Editing a minibinder against an MmcQ/YjbR family protein

Target sequence: MNRNDVADLCESLPGSWPDSPWGEDDLVYKLGNRNADGKGGKIFCFVGGGSTGSRPHAISLKADPAIVPALHQQYEAVTFPSYLNKSHWVAITLESDLPDDELEELIVDSYERILSSFSKKQQRLIRGAE

Starting binder: QRYGPSSPYYGEELERLKKEFRALAREILRAWRELREAAFGSEERARLRALIAALYIERAAVAAELLAMMSPEERAEWRRSLR

Predicted structure:
Amino acid sequence: MNRNDVADLCESLPGSWPDSPWGEDDLVYKLGNRNADGKGGKIFCFVGGGSTGSRPHAISLKADPAIVPALHQQYEAVTFPSYLNKSHWVAITLESDLPDDELEELIVDSYERILSSFSKKQQRLIRGAE
Amino acid sequence: QRYGPSSPYYGEELERLKKEFRALAREILRAWRELREAAFGSEERARLRALIAALYIERAAVAAELLAMMSPEERAEWRRSLR
């Protein structure tokens, strides 16, 4: 999966919406209500923008703290995110040693973890399943 | 690590660990799919999360053993095979 494949998956998730809170190259995907000023919501995926030099692109996801150490040990693709809680978030280098089908599950899990932090009423609104 | 590259058992042990890794990878994906179907807040969901964590820990142990046997070139090839 490349950056565009990740963005496409994120966009397909019910109630997901894109934002660029720190500029054009700073793509994130969020859940929850936008405020009147277009802000708000909670981020479930940091897609980011441009290249990080000569290395492949990396995204950041929320993950189960019970599996975070195992992911780091097992995959070179899994690294520490900048400016995020390292016990609950991982950075994942795309097009590396993490298989695509597992990456898809980790993206969906990040979505579900963020979704679960909303009230029951908000979860129904976000999913469109009433 | 039981065997080095010069051991007659090296290839067999390497393939055994690769098969074990792949079997655990399939179990992990199956458990993720089952979790998405489980009712939120249920005992089944809690059990599946514990199972997923245990499977990741077990697979990480197999991966550590596997990677410890490999040269840098073999590690690079293995990483490409996972994609």
């Amino acid at each position: 999966m490349n950056r565009n494949d990740v963005a496409d998956l994120c966009e397909s998730l019910p109630g997901s919406w894109p934002d660029s809170p720190w500029g054009e190259d700073d793509l994130v995907y969020k859940l929850g209500n936008r405020n009147a000023d277009g802000k708000g919501g909670k981020i479930f995926c940091f897609v980011g923008g441009g290249s990080t030099g000569s290395r492949p692109h990396a995204i950041s996801l929320k993950a189960d703290p019970a599996i975070v150490p195992a992911l780091h040990q097992q995959y070179e693709a899994v690294t520490f995110p900048s400016y995020l809680n390292k016990s609950h978030w991982v950075a994942i280098t795309l097009e590396s040693d993490l298989p695509d089908d597992e990456l898809e599950e980790l993206i969906v899990d990040s979505y579900e973890r963020i979704l679960s932090s909303f009230s029951k009423k908000q979860q129904r609104l976000i999913r469109g399943a009433e | 690590q039981r065997y080095g590259p010069s051991s007659p058992y090296y290839g067999e042990e390497l393939e055994r660990l690769k098969k074990e890794f792949r079997a655990l990878a399939r179990e992990i994906l199956r458990a993720w799919r089952e979790l998405r179907e489980a009712a939120f807040g249920s005992e089944e969901r809690a059990r599946l999360r514990a199972l997923i964590a245990a499977l990741y820990i077990e697979r990480a142990a197999v991966a550590a053993e596997l990677l410890a046997m490999m040269s840098p070139e073999e590690r690079a090839e293995w990483r490409r095979s996972l994609r």

The target is an MmcQ/YjbR family DNA-binding protein from a Chloroflexota bacterium, or possibly one domain of it. The site pairs a largely uncharged stretch, including Ile67, Ala70, Leu71, Gln74 and Tyr75, with an acidic helix bearing Asp101, Glu102, Glu105 and Asp109. The 83-residue binder meets it mainly through helices 1 and 2.

All structures and binding effects here are model predictions, not experimental findings. Each variant is built on and compared with the reference, the best design so far.

1. R49K+R79A leaves predicted affinity about the same. In binder helix 2, Arg49 forms a salt bridge with target Asp109 but lies near the like-charged Arg113; lysine makes no lasting contact. In helix 3, Ala79 gives up a salt bridge to target Glu76 and rests against Asp97. Both bridges seem dispensable here, and the starting design remains the reference.

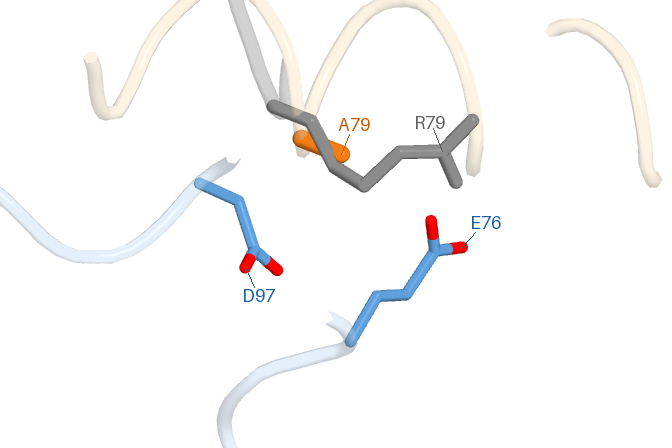
R79A with target Glu76 and Asp97; close-ups show old side chains in gray, new ones in orange and target residues in blue. Each close-up shows one of several predicted models, with close polar atoms joined by dashes; a bond that most other predictions lack is treated as absent in the text.

2. With R45Y+R59E, both in helix 2, computed binding hardly moves. Tyr45 replaces a salt bridge to target Glu112 with packing and a hydrogen bond. Position 59 loses its hydrogen bond to target Tyr75 and salt bridge to Glu102, and the glutamate bonds to Gln74 instead. A new bridge from binder Arg36 to Glu112 may help offset having an acid near Glu102. Neither edit is kept.

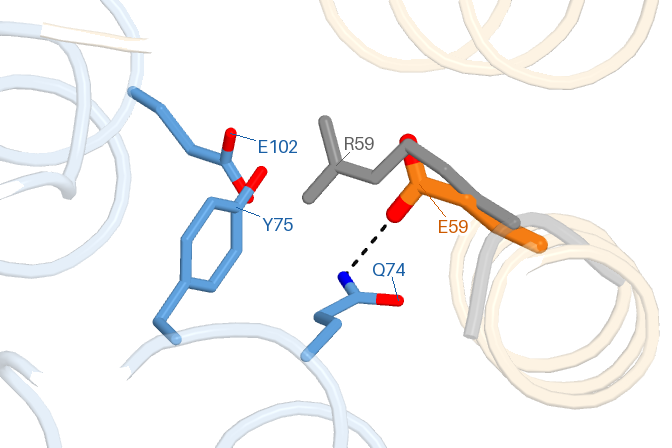
R59E with target Gln74, Tyr75 and Glu102.

3. R59E+A64I is predicted to weaken binding sharply. The model cannot place this binder reliably, so its contacts are unknown. Ala64, in helix 2, only grazes target Gln73 in the reference. Since Glu59 is tolerated in variant 2, the bulkier isoleucine or the combination may be responsible.

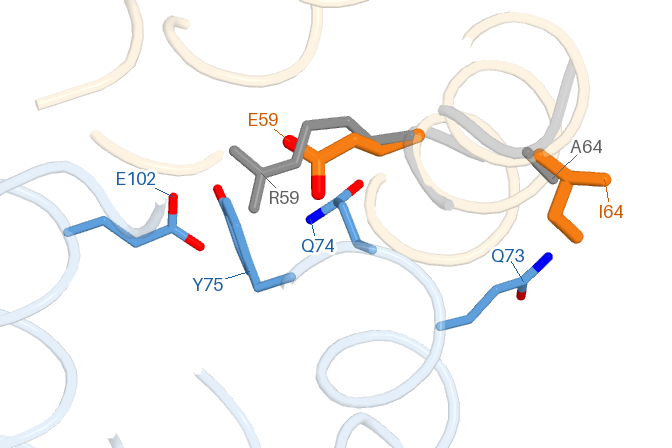
R59E+A64I laid onto the reference pose, with target Gln73, Gln74, Tyr75 and Glu102.

4. Predicted affinity is much lower for R36V+F40M. Arg36, in helix 1, bridges to target Glu105 and lies against Val108, both of which the short, uncharged valine scarcely reaches. In the following loop, Met40 packs against target Glu112, where phenylalanine only brushes Ser116. The lost salt bridge is a plausible cause, though it is not tested alone.

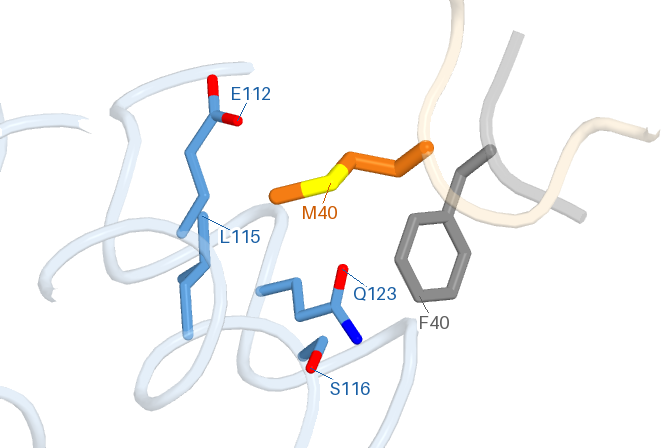
F40M with target Glu112, Leu115, Ser116 and Gln123.

5. A25S+A63S is predicted to improve binding. Position 25, in helix 1, has no persistent target contact before or after. In helix 2, the hydroxyl of Ser63 turns a glancing contact with target Gln74 into a hydrogen bond, and binder Arg49 adds a bridge to Glu112. Either gain could contribute. This variant becomes the reference.

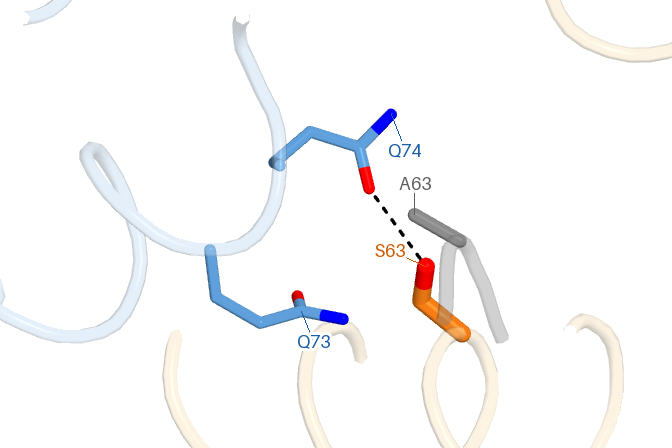
A63S with target Gln73 and Gln74.

6. Computed binding goes far down with R45N+R59W, and no dependable pose emerges. The edits remove two helix 2 arginines that pair with target Glu112 and Glu102. Variant 2 survives losing both, so lost charge alone is an incomplete explanation; the large indole may fit poorly at 59.

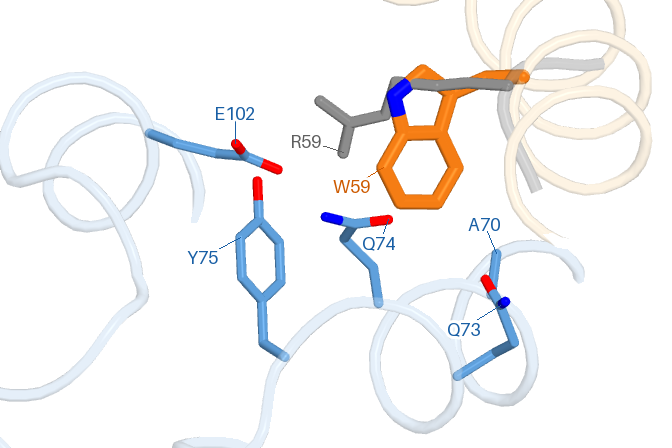
R59W laid onto the reference pose, with target Ala70, Gln73, Gln74, Tyr75 and Glu102.

7. F40Y+R59F is much less likely to bind, by the model, and its placement is uncertain. In the reference, loop residue Phe40 lies against target Glu112, Leu115 and Gln123. Tyrosine adds a hydroxyl to that ring, while phenylalanine at 59 cannot supply arginine's polar bonds. Either change could be costly.

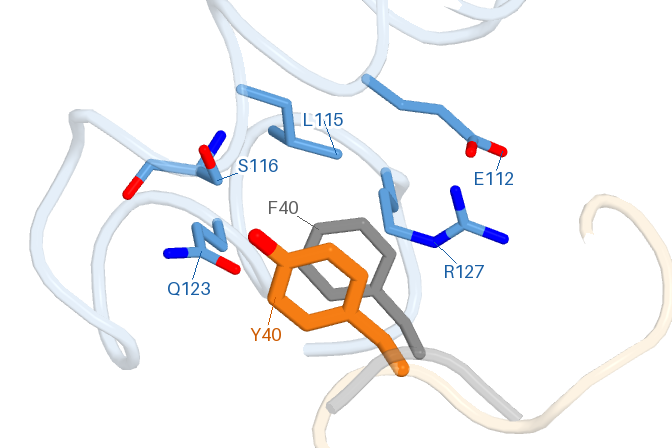
F40Y with target Glu112, Leu115, Ser116, Gln123 and Arg127.

8. For A53K+R59Q, both in helix 2, predicted affinity is far lower. Lys53 packs against target Ala66, which alanine only skims. Gln59 bonds to target Gln74 in place of Tyr75 and Glu102, while binder Phe21 and Ser63 lose their contacts with Gln74. The edits may disturb how the binder sits around that glutamine.

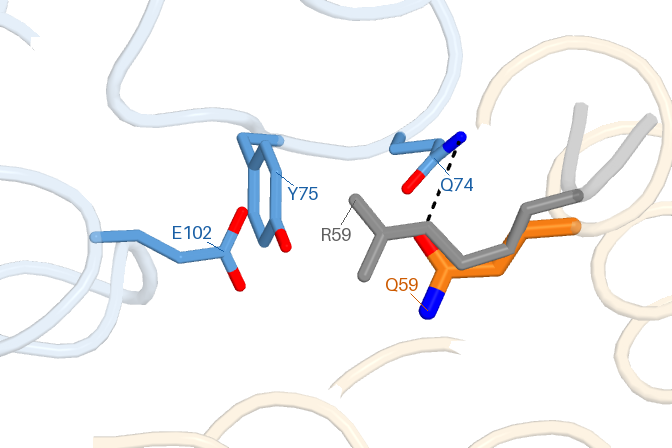
R59Q with target Gln74, Tyr75 and Glu102.

9. W32Y+R59F is predicted to impair binding severely. No trustworthy pose is available. In the reference, Trp32 of helix 1 lies across target Glu105 and Asp109, and tyrosine offers a smaller surface for that role. Phe59 also appears in variant 7, however, so the loss cannot be assigned to position 32.

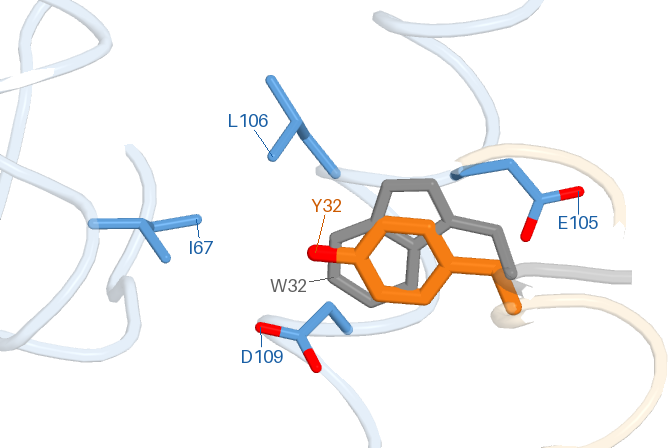
W32Y with target Ile67, Glu105, Leu106 and Asp109.

10. R49K+Y56F makes little difference to computed binding. Lys49 gives up bridges to target Asp109 and Glu112. Also in helix 2, Phe56 lacks tyrosine's hydrogen bond to target Glu102, but still packs against Ile67 and Leu71 and adds Ala70. The ring appears to matter more than its hydroxyl. The reference stays.

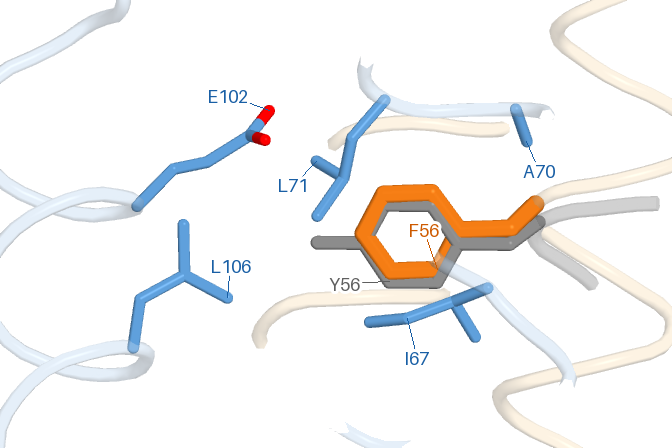
Y56F with target Ile67, Ala70, Leu71, Glu102 and Leu106.

11. With W32R+R83K, predicted affinity is much lower. Arg32 still touches target Glu105 and gains a salt bridge to Asp109, while Lys83, at the binder's C-terminus, loses arginine's contact with target Asp97. Binder Ser63 also loses its bond to Gln74. Even beside acids, a charge may be a poor substitute for tryptophan's broad, rigid face.

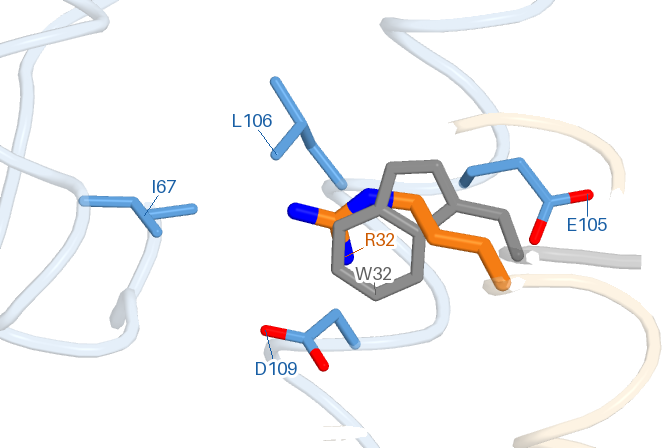
W32R with target Ile67, Glu105, Leu106 and Asp109.

12. R49A+Y56N is predicted to weaken binding. The binder adopts a different pose, with Ala49 making no lasting contact. Asn56 bonds to the backbone of target Ala66 instead of packing against Ile67, Leu71 and Glu102. Since variant 10 tolerates losing the Arg49 bridges, the missing aromatic ring is the likelier cause.

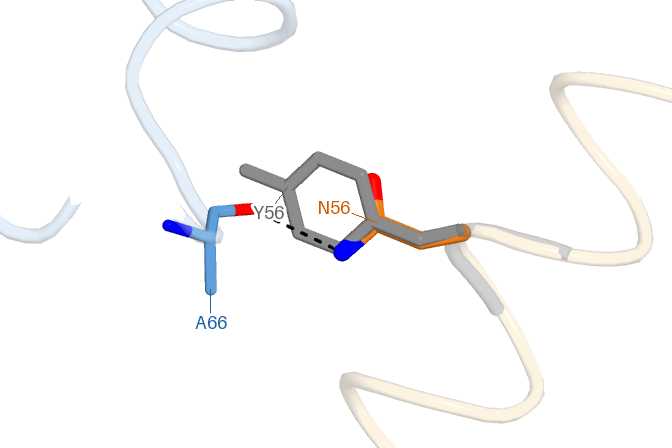
Y56N with target Ala66, with the old binder laid onto the new pose.

13. Predicted affinity is essentially unchanged by R33I+R45K. In helix 1, Arg33 only brushes target Glu105, so isoleucine has little contact to lose. Lys45 keeps the positive charge and the bridge to target Glu112. Binder Trp32 and Tyr56 gain some packing without evident benefit, and the edits are dropped.

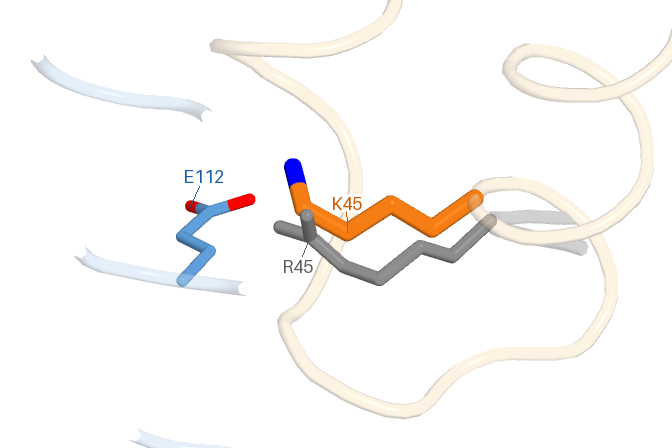
R45K with target Glu112.

14. Computed binding goes up with F21W+R45E. In helix 1, Trp21 preserves the packing against target Gln74 and adds a hydrogen bond, which an indole can donate and phenylalanine cannot. Glu45 loses the bridge to target Glu112, suggesting that it is expendable, and binder Leu82 gains contact with Tyr75. Both edits enter the reference.

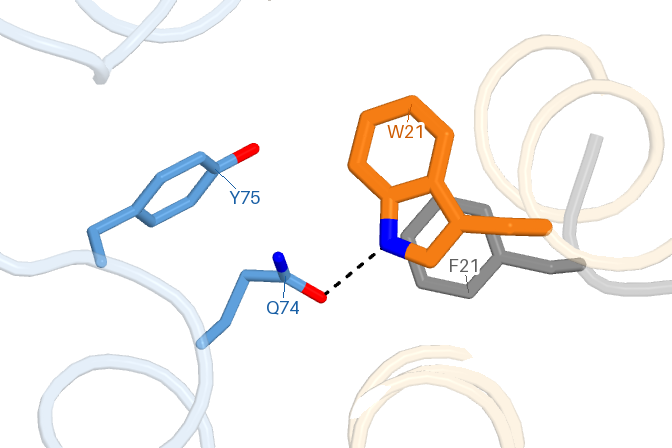
F21W with target Gln74 and Tyr75.

15. L29I+A60G is more likely to bind, by the model. Ile29, in helix 1, packs against target Asp101 and Glu102 as leucine does. In helix 2, Gly60 trades packing against target Ala70 for a backbone hydrogen bond to Gln73, perhaps because losing the methyl allows a closer approach. Binder Arg59 and Tyr56 replace Trp21 and Ser63 as hydrogen-bond partners of Gln74, the Tyr56 bond involving backbone, and Arg33 bridges to Glu105. This is the new reference.

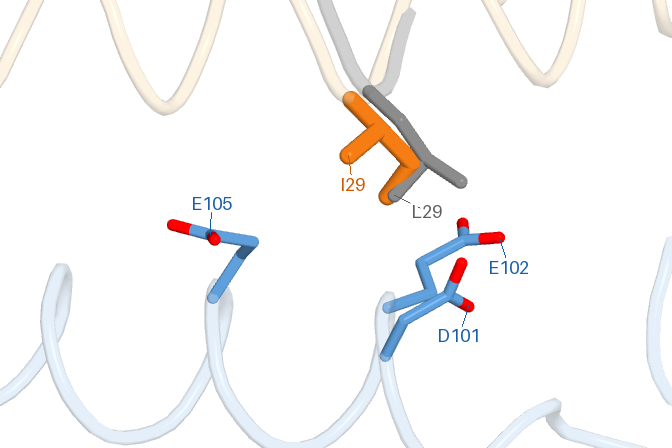
L29I with target Asp101, Glu102 and Glu105.

16. Predicted affinity is lower for G60N+S63L, both in helix 2. Asn60 bonds to target Gln73 and packs against Gln73 and Gln74, while Leu63 also presses on Gln74, which serine only grazes. The added contacts do not explain the decline, though larger side chains may hinder a close fit.

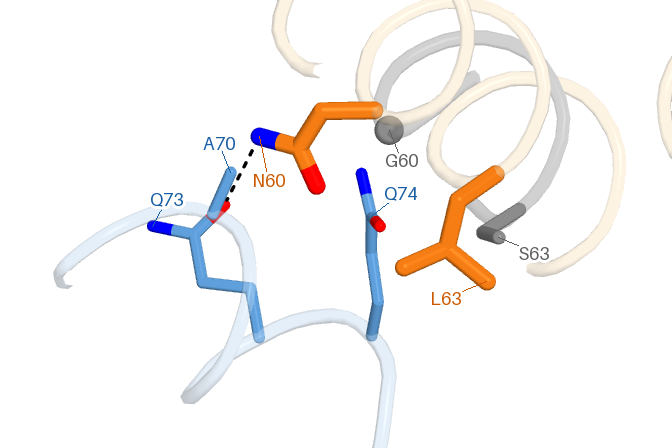
G60N+S63L with target Ala70, Gln73 and Gln74.

17. I29E+R49N is predicted to weaken binding greatly, and the pose is unresolved. Glu29 puts a negative charge where isoleucine touches target Asp101 and Glu102, while Asn49 cannot form the salt bridge to Asp109. Lysine at 49 loses that bridge harmlessly, so repulsion at 29 is the stronger suspect.

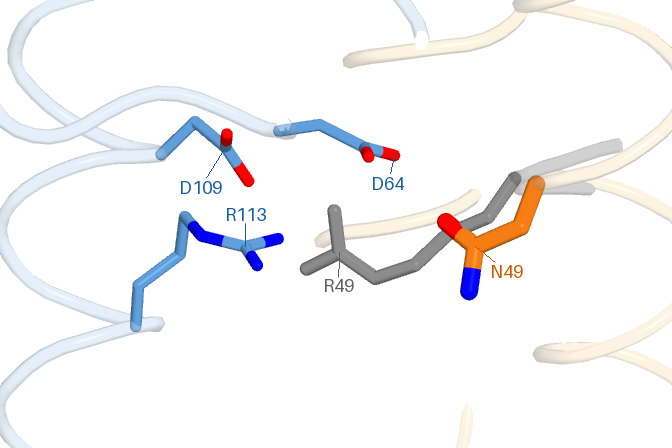
R49N laid onto the reference pose, with target Asp64, Asp109 and Arg113.

The best design is variant 15, carrying F21W+A25S+L29I+R45E+A60G+A63S. Its predicted affinity is far higher than the starting design's, and its interface is modelled with confidence.

Final binder: QRYGPSSPYYGEELERLKKEWRALSREIIRAWRELREAAFGSEEEARLRALIAALYIERGAVSAELLAMMSPEERAEWRRSLR

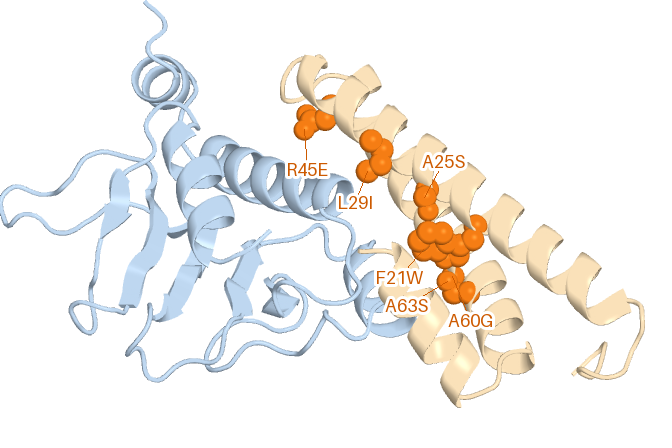
The final complex, with the target pale blue, the binder pale orange and side chains that differ from the start as orange spheres.

Because every variant pairs two edits, preferences at single positions remain inferences. The predictions favor an aromatic ring at binder position 56, against target Ile67, Ala70 and Leu71, and tryptophan at 32, across Ile67, Glu105 and Asp109. Along the acidic helix, they favor an aliphatic residue at 29 and arginines at 36 and 59, pairing with target Glu105 and Glu102. Arg59 is the safest choice, although one glutamate variant holds up. The salt bridges from binder positions 45, 49 and 79 appear less important.

Near target Gln73 and Gln74, the predictions favor small residues, glycine at binder position 60 and serine at 63, with Trp21 resting against target Tyr75. They argue against an acid at 29, a short side chain at 36, a small polar residue at 56, an aromatic at 59, and added bulk at 60 and 63 together.